Client: The target is tellurite resistance protein from Alphaproteobacteria: MSYVRWSRNVNSHKTPSNQRPEGLPDGVEPYRQSPVFTQDSVPDAFLQEHNTKDGVWAVIHVDSGKLFFEVPSTGTEKTLEAGDITVAEPVVPHRVEPIGAVSFWVEFWR

The starting nanobody is: EVQLVESGGGTVQPGGSLRLSCEVSGTIFGLYAMGWDRQAPGKQRELVATITSSGSTNYADSVKGRFAISRDKDKNTVYLEMNNLKPEDTAVYYCDVRTFDLREPEEHHSWGQGTQVTVSS

Predicted complex (target, then binder):
């Protein structure tokens, strides 16, 4: 571990309106946000098939630009634009791909 | 666990050059940025340079044009080439790594133990 650690304050979530994203089961709540990623900072792992662990939903928020979202097992393909969201279900492999300049972040629910 | 080992520090005359290296070992999952910070005695730690997972770079104004960050993905190594060094560049330099582990999920920011750079007139 390094000498000094700084981390995001996860208790400072900026919550959208009271609307609950579609596709989330009753009883789950948001508990963590990723950093904001861009086409330049998105981790390589996001660009390959990946999944959350059991019991964790990922709600992808696109703030600007376009983000391709794919679930190979179901054949789902979406192009998300500014203001769009989508839900990745626990354990189900998915990936994203920036389409040009983009800004996006992920909110995790359990 | 990620381990960071900085090297390449030393004492140099003003106008001189140094190349810092940071070897990153252990499992790195979800890397989105690497970089160098520095801390001079009595001052707060400041960001010096960053390089993203795609290779885009950014620099503090005080070092722009003099320092260059680069990365060797095959060796998991990040470098900081420092040219035209000035006494105000004297500091402990820290390699840092920022990851977001999708599996947890969890953000991590890790630093090494640092390497001393001294620019003496």
């Amino acid at each position: 571990m390094s000498y000094v650690r700084w981390s995001r304050n996860v208790n400072s979530h900026k919550t959208p309106s009271n609307q609950r994203p579609e596709g989330l089961p009753d009883g789950v709540e948001p508990y963590r946000q990723s950093p904001v990623f861009t086409q330049d900072s998105v981790p390589d792992a996001f660009l390959q098939e990946h999944n959350t662990k059991d019991g964790v939903w990922a709600v992808i928020h696109v703030d600007s630009g376009k983000l391709f979202f794919e679930v190979p097992s179901t054949g789902t393909e979406k192009t998300l634009e500014a203001g769009d969201i989508t839900v990745a279900e626990p354990v189900v492999p998915h990936r994203v791909e920036p389409i040009g300049a983009v800004s996006f972040w992920v909110e995790f629910w359990r | 666990e990620v381990q960071l080992v900085e090297s390449g520090g030393g004492t140099v005359q003003p106008g001189g050059s140094l190349r810092l290296s940071c070897e990153v070992s252990g499992t790195i999952f979800g890397l989105y940025a690497m970089g160098w910070d520095r801390q001079a005695p009595g001052k707060q730690r400041e960001l010096v340079a960053t390089i993203t997972s795609s290779g885009s770079t950014n620099y503090a104004d005080s070092v722009k044009g003099r320092f260059a960050i680069s990365r060797d993905k095959d060796k998991n190594t990040v470098y900081l080439e420092m040219n035209n060094l000035k006494p105000e560049d004297t500091a402990v330099y820290y390699c840092d790594v920022r990851t977001f582990d999708l599996r947890e999920p969890e953000e991590h920011h890790s630093w090494g133990q640092g390497t001393q750079v001294t620019v003496s007139s």

Consultant: Every structure and binding outcome here is a prediction, and none comes from measurement.

Client: Numbering sequentially along each chain, what do the nanobody mutations L31I and F100Y do?

Consultant: The variant is expected to be a much weaker binder than the starting design, which remains the reference. In CDR1, L31 only grazes the target's P43 and D44, while F100 in CDR3 lies against its S34, P35, F37, F46 and F108. The variant has no reliable bound structure. An added hydroxyl may suit that largely nonpolar patch poorly, but either mutation could be responsible.

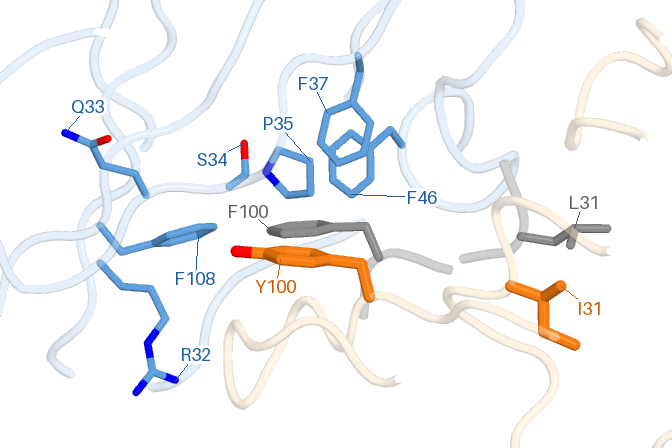
F100Y and L31I near target P35, F37, F46 and F108, with old side chains gray, new ones orange and target residues blue. Each close-up shows one of several predicted models, with close polar atoms joined by dashes; the text goes by what most predictions agree on, which may be fewer bonds.

Client: What about L31A alone?

Consultant: That is expected to be a stronger binder, and it becomes the reference. Alanine merely brushes the target's S41 and P43, but the nearby binder residue F29 gains backbone hydrogen bonds with target D44 and A45. The smaller side chain probably lets CDR1 settle against that helix.

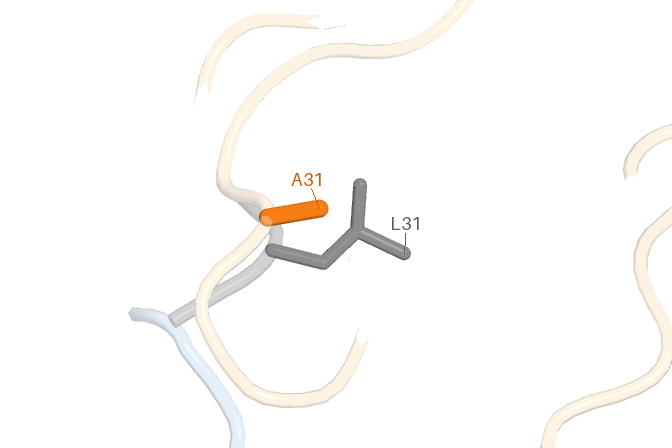
L31A, with no target residue near enough to be drawn.

Client: And D96V with F100W?

Consultant: A much weaker binder is expected, so both are dropped. In the reference, CDR3's D96 touches target Y3 and F100 covers the aromatic patch, whereas the variant cannot be placed with confidence. Tryptophan may be too bulky there, though the valine could also matter.

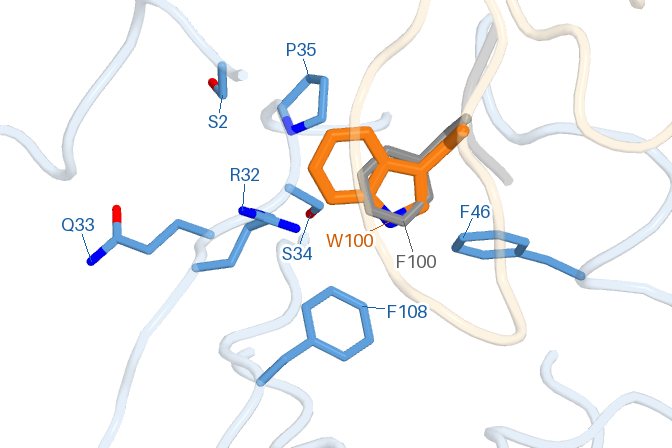
F100W among target residues including S34, P35, F46 and F108.

Client: How does F29S with H108R fare?

Consultant: It is expected to be a weaker binder, and the reference stands. Serine keeps the backbone bonds to target D44 and A45 but loses phenylalanine's packing on D44. In CDR3, H108 skims target W6, while arginine finds no lasting partner. Binder R103 gains a hydrogen bond to target N51, and these small changes don't single out a cause.

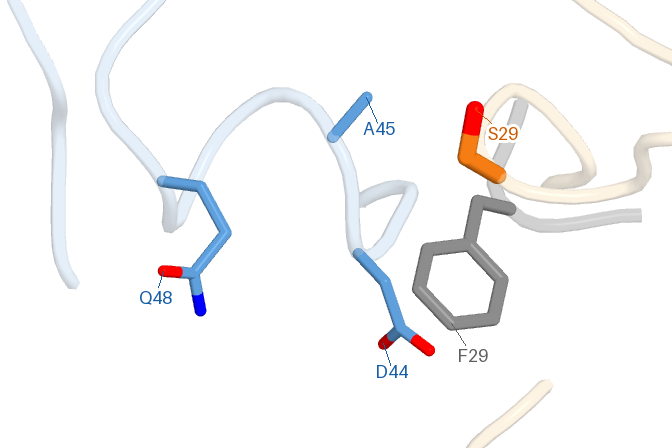
F29S beside target D44, A45 and Q48.

Client: What happens with Y32L and E104T?

Consultant: This pair is expected to give a much weaker binder and is not kept. The Y32 ring in CDR1 rests on the target's P35, F37, S41 and P43, and E104 in CDR3 forms a salt bridge with its K53. No dependable complex emerges. Losing the flat ring, the charge pairing or both could explain that.

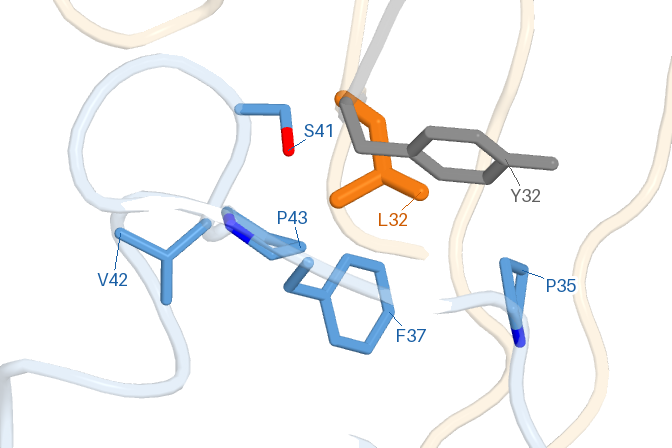
Y32L laid onto the earlier pose, with target P35, F37, S41 and P43.

Client: And R103N, in CDR3?

Consultant: Again, expect a much weaker binder, leaving the reference unchanged. R103 makes a backbone-to-backbone hydrogen bond with target K53, yet the asparagine variant has no convincing binding mode. Asparagine could in principle make the same bond, so the contacts don't explain this. Arginine may help hold the loop's shape.

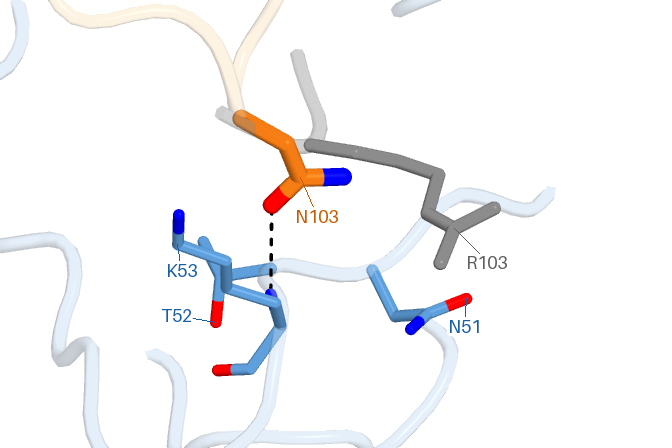
R103N near target N51, T52 and K53.

Client: What if F29S is paired with L102F?

Consultant: That design is expected to be a stronger binder, and both mutations enter the reference. In CDR3, L102 touches the target's A45, F46 and H50. Phenylalanine leaves A45, keeps the other two and reaches N51, T52, A58, H94, V106 and F108, apparently filling a pocket that leucine only enters. S29 retains the backbone bonds and packs on target A45. The ring is the likelier source of the gain, although no round isolates it.

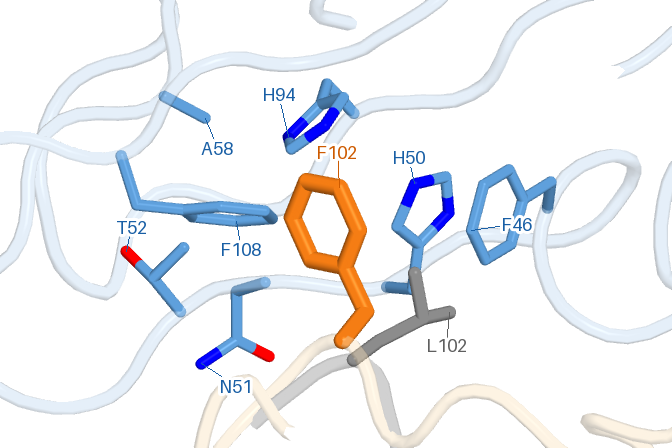
L102F amid target F46, H50, N51, T52, A58, H94 and F108.

Client: What does S54G do in CDR2?

Consultant: It is expected to be about as strong a binder, so the reference keeps serine. S54 packs on target D40 and hydrogen-bonds to both its side chain and backbone. Glycine retains only the backbone-to-backbone bond, which suggests the hydroxyl is dispensable.

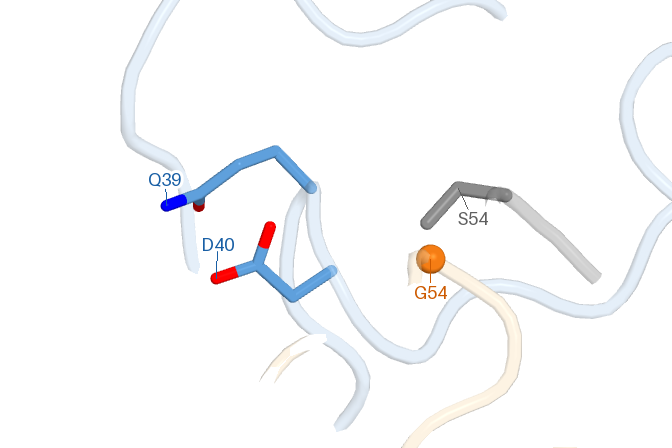
S54G next to target Q39 and D40.

Client: And S29N together with S54D?

Consultant: The result is expected to be a much weaker binder, and neither carries forward. Asparagine loses the backbone bonds to target D44 and A45, leaving only glancing contact with P43 and D44. Aspartate loses its hold on target D40, plausibly through repulsion between like charges. With both loops loosened, the blame can't be divided.

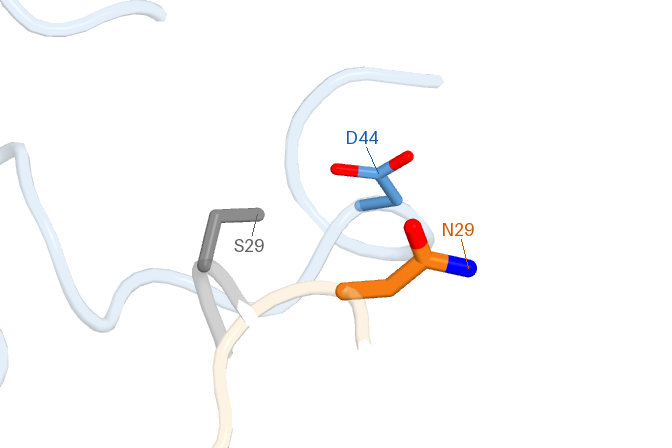
S29N near target D44, with the old binder laid onto the new pose.

Client: What about S53L, also in CDR2?

Consultant: Expect a binder of similar strength, and no change of reference. Serine hydrogen-bonds to the target backbone at D40, S41 and V42, whereas leucine just grazes D40 and D44. Binder K73 also loses its salt bridge with target D44, while binder T52 gains packing on target S41. Those polar bonds seem to add little overall, perhaps because water can replace them.

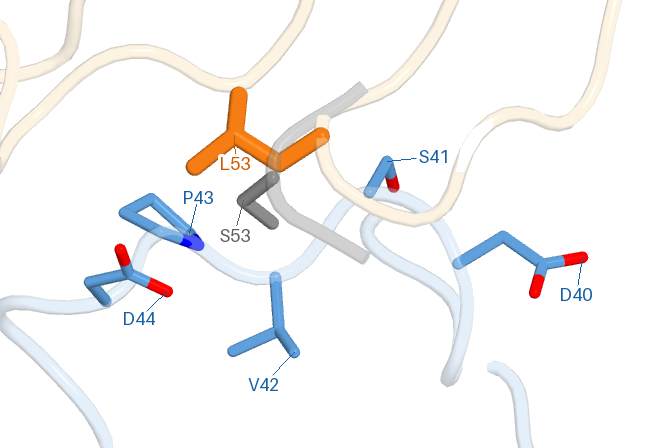
S53L alongside the target stretch from D40 to D44.

Client: How about P105Y in CDR3?

Consultant: It is expected to be a much weaker binder, so proline stays. P105 packs on target Y31 and F108, and its backbone bonds to R32. Tyrosine instead lies against target R32, V56 and F108 and bonds to the K53 backbone. Meanwhile, binder F102 loses target N51, T52 and A58, so the larger residue seems to pull that ring partly out of its pocket.

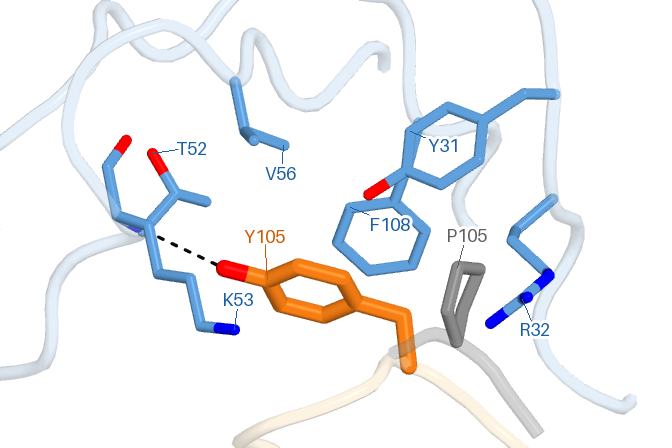
P105Y near target Y31, R32, K53, V56 and F108, with the old binder laid onto the new pose.

Client: What does S53P do?

Consultant: This one is expected to be a stronger binder and takes over as the reference. Proline trades serine's hydrogen bonds for packing on target S41 and V42. The nanobody shifts, and its R71 forms a salt bridge with target D44, while its L47 and D96 meet target Y3 and W6, respectively. Since leucine brings no gain, proline's compact shape or rigidity probably matters more than being nonpolar.

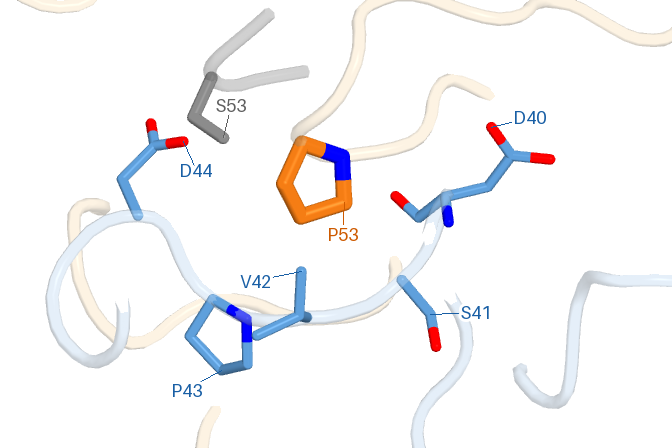
S53P beside target D40, S41, V42, P43 and D44.

Client: Does S54G behave differently next to that proline?

Consultant: No, it is expected to be a comparable binder and is not adopted. Glycine again keeps the backbone bond to target D40 and gives up the side-chain contacts. Binder S56 and T52 gain packing on target D40 and S41, which may compensate for that and for the lost R71 salt bridge.

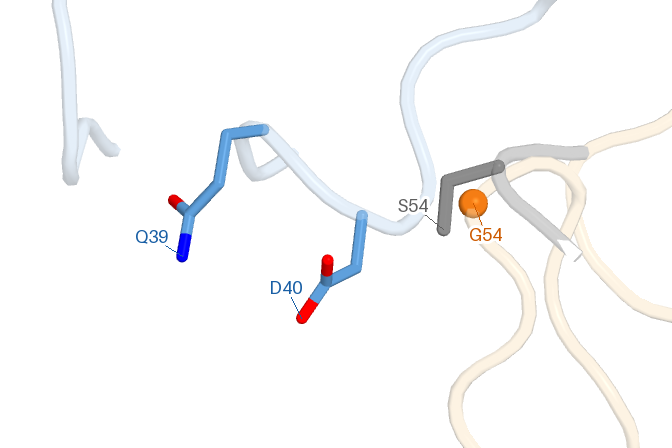
S54G with target Q39 and D40.

Client: And S54P?

Consultant: A weaker binder is expected, so serine remains. Proline still packs on target D40, but it has neither a hydroxyl nor a backbone NH, and the hydrogen bonds disappear. Given that glycine is tolerated, the backbone bond looks like the important loss.

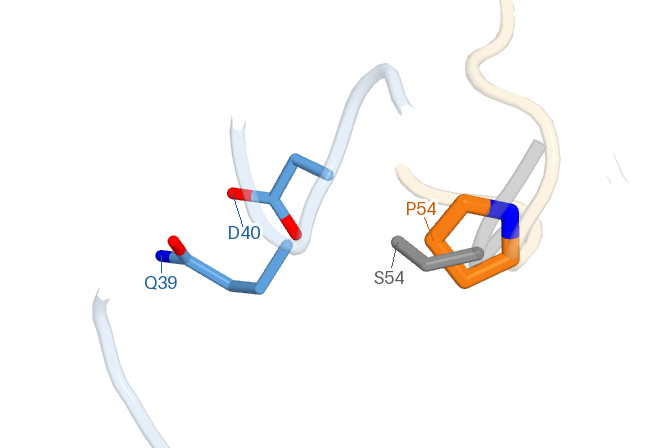
S54P near target Q39 and D40.

Client: What comes of P53D?

Consultant: It is expected to be a much weaker binder, and P53 is retained. Packing on target S41 and V42 gives way to a negative charge close to target D44. The pose moves, and D44 loses both its backbone bond with binder S29 and its salt bridge with binder R71. Charge repulsion is the likely cause.

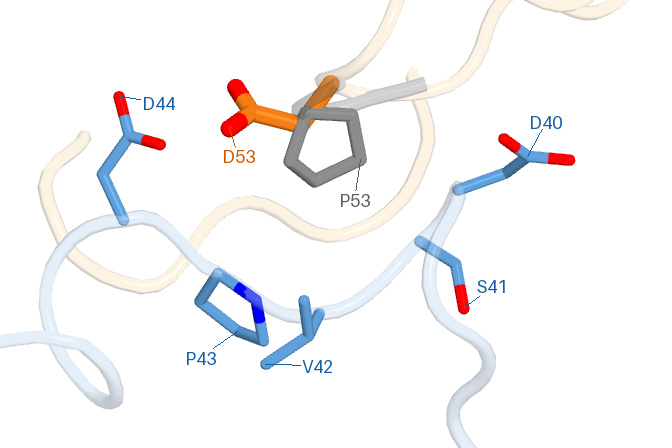
P53D by the target segment from D40 to D44.

Client: What about F102Y with P105W?

Consultant: Together they are expected to make a much weaker binder, so the reference holds. As the nanobody shifts, tyrosine keeps only target F46 and H50 from phenylalanine's pocket. Tryptophan preserves the backbone bond to target R32 and contact with F108, but leaves V56 and spreads onto S34, P35 and F37. The hydroxyl may not fit, or bulk at 105 may dislodge its neighbor, as P105Y suggests.

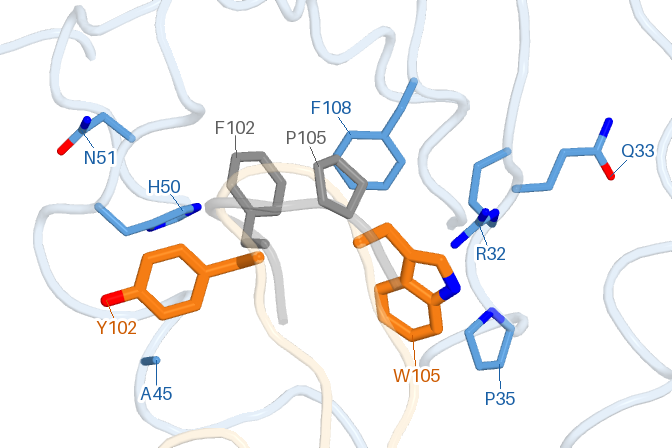
F102Y and P105W with target residues including R32, P35, H50, N51 and F108.

Client: And Y32F with D96M?

Consultant: That combination is expected to be a stronger binder and becomes the reference. Phenylalanine keeps tyrosine's packing on target P35, F37 and P43 and adds S41. Methionine loses aspartate's contact with target W6 and makes no stable replacement. The pose shifts, with binder E104 regaining a backbone bond to target K53 and the R71 salt bridge disappearing. Shedding the hydroxyl may suit this mostly nonpolar surface, but the two contributions can't be separated.

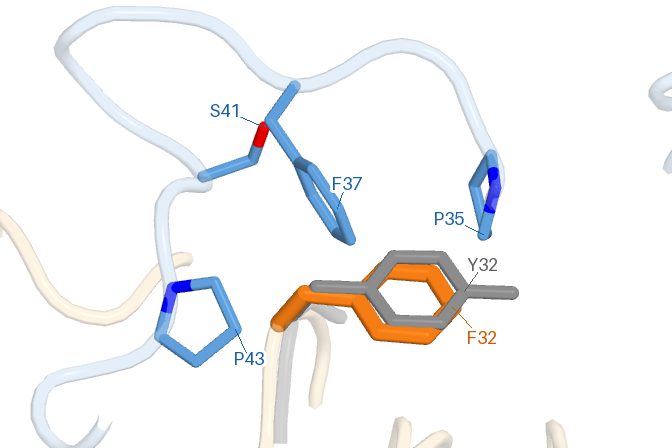
Y32F against target P35, F37, S41 and P43.

Client: Which design is best overall?

Consultant: The one carrying F29S, L31A, Y32F, S53P, D96M and L102F, which is expected to be a much stronger binder than the start: EVQLVESGGGTVQPGGSLRLSCEVSGTISGAFAMGWDRQAPGKQRELVATITPSGSTNYADSVKGRFAISRDKDKNTVYLEMNNLKPEDTAVYYCMVRTFDFREPEEHHSWGQGTQVTVSS

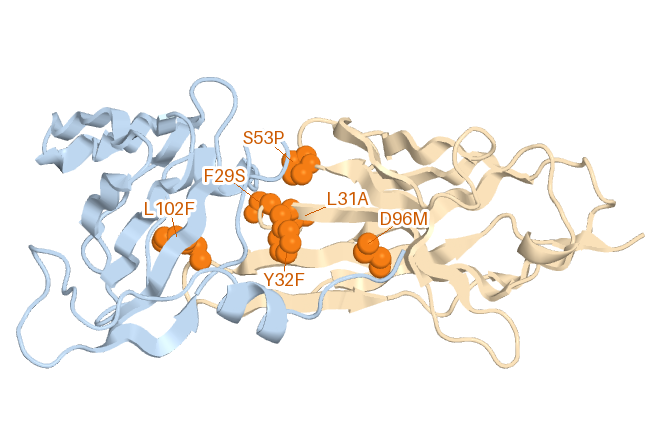
The whole final complex, with the target pale blue, the binder pale orange and side chains that differ from the start as orange spheres.

Client: So what does this target want from a binder?

Consultant: The predictions favor phenylalanines at binder positions 32 and 100, over the target surface around P35 and F37, and at 102, in the pocket lined by F46, H50, H94 and F108. That preference rests on paired mutations, so it is tentative. In CDR3, they also favor keeping R103 and an acidic residue at 104 beside target K53, with a compact proline at 105.

Along the target's D40 to A45 stretch, backbone fit seems to matter most. The predictions favor alanine at binder position 31, backbone hydrogen bonds from 29, proline at 53, and serine or glycine at 54. They argue against acidic residues facing target D40 or D44, proline at 54, large aromatics at 105 and, less certainly, anything larger or more polar than phenylalanine at 100 and 102.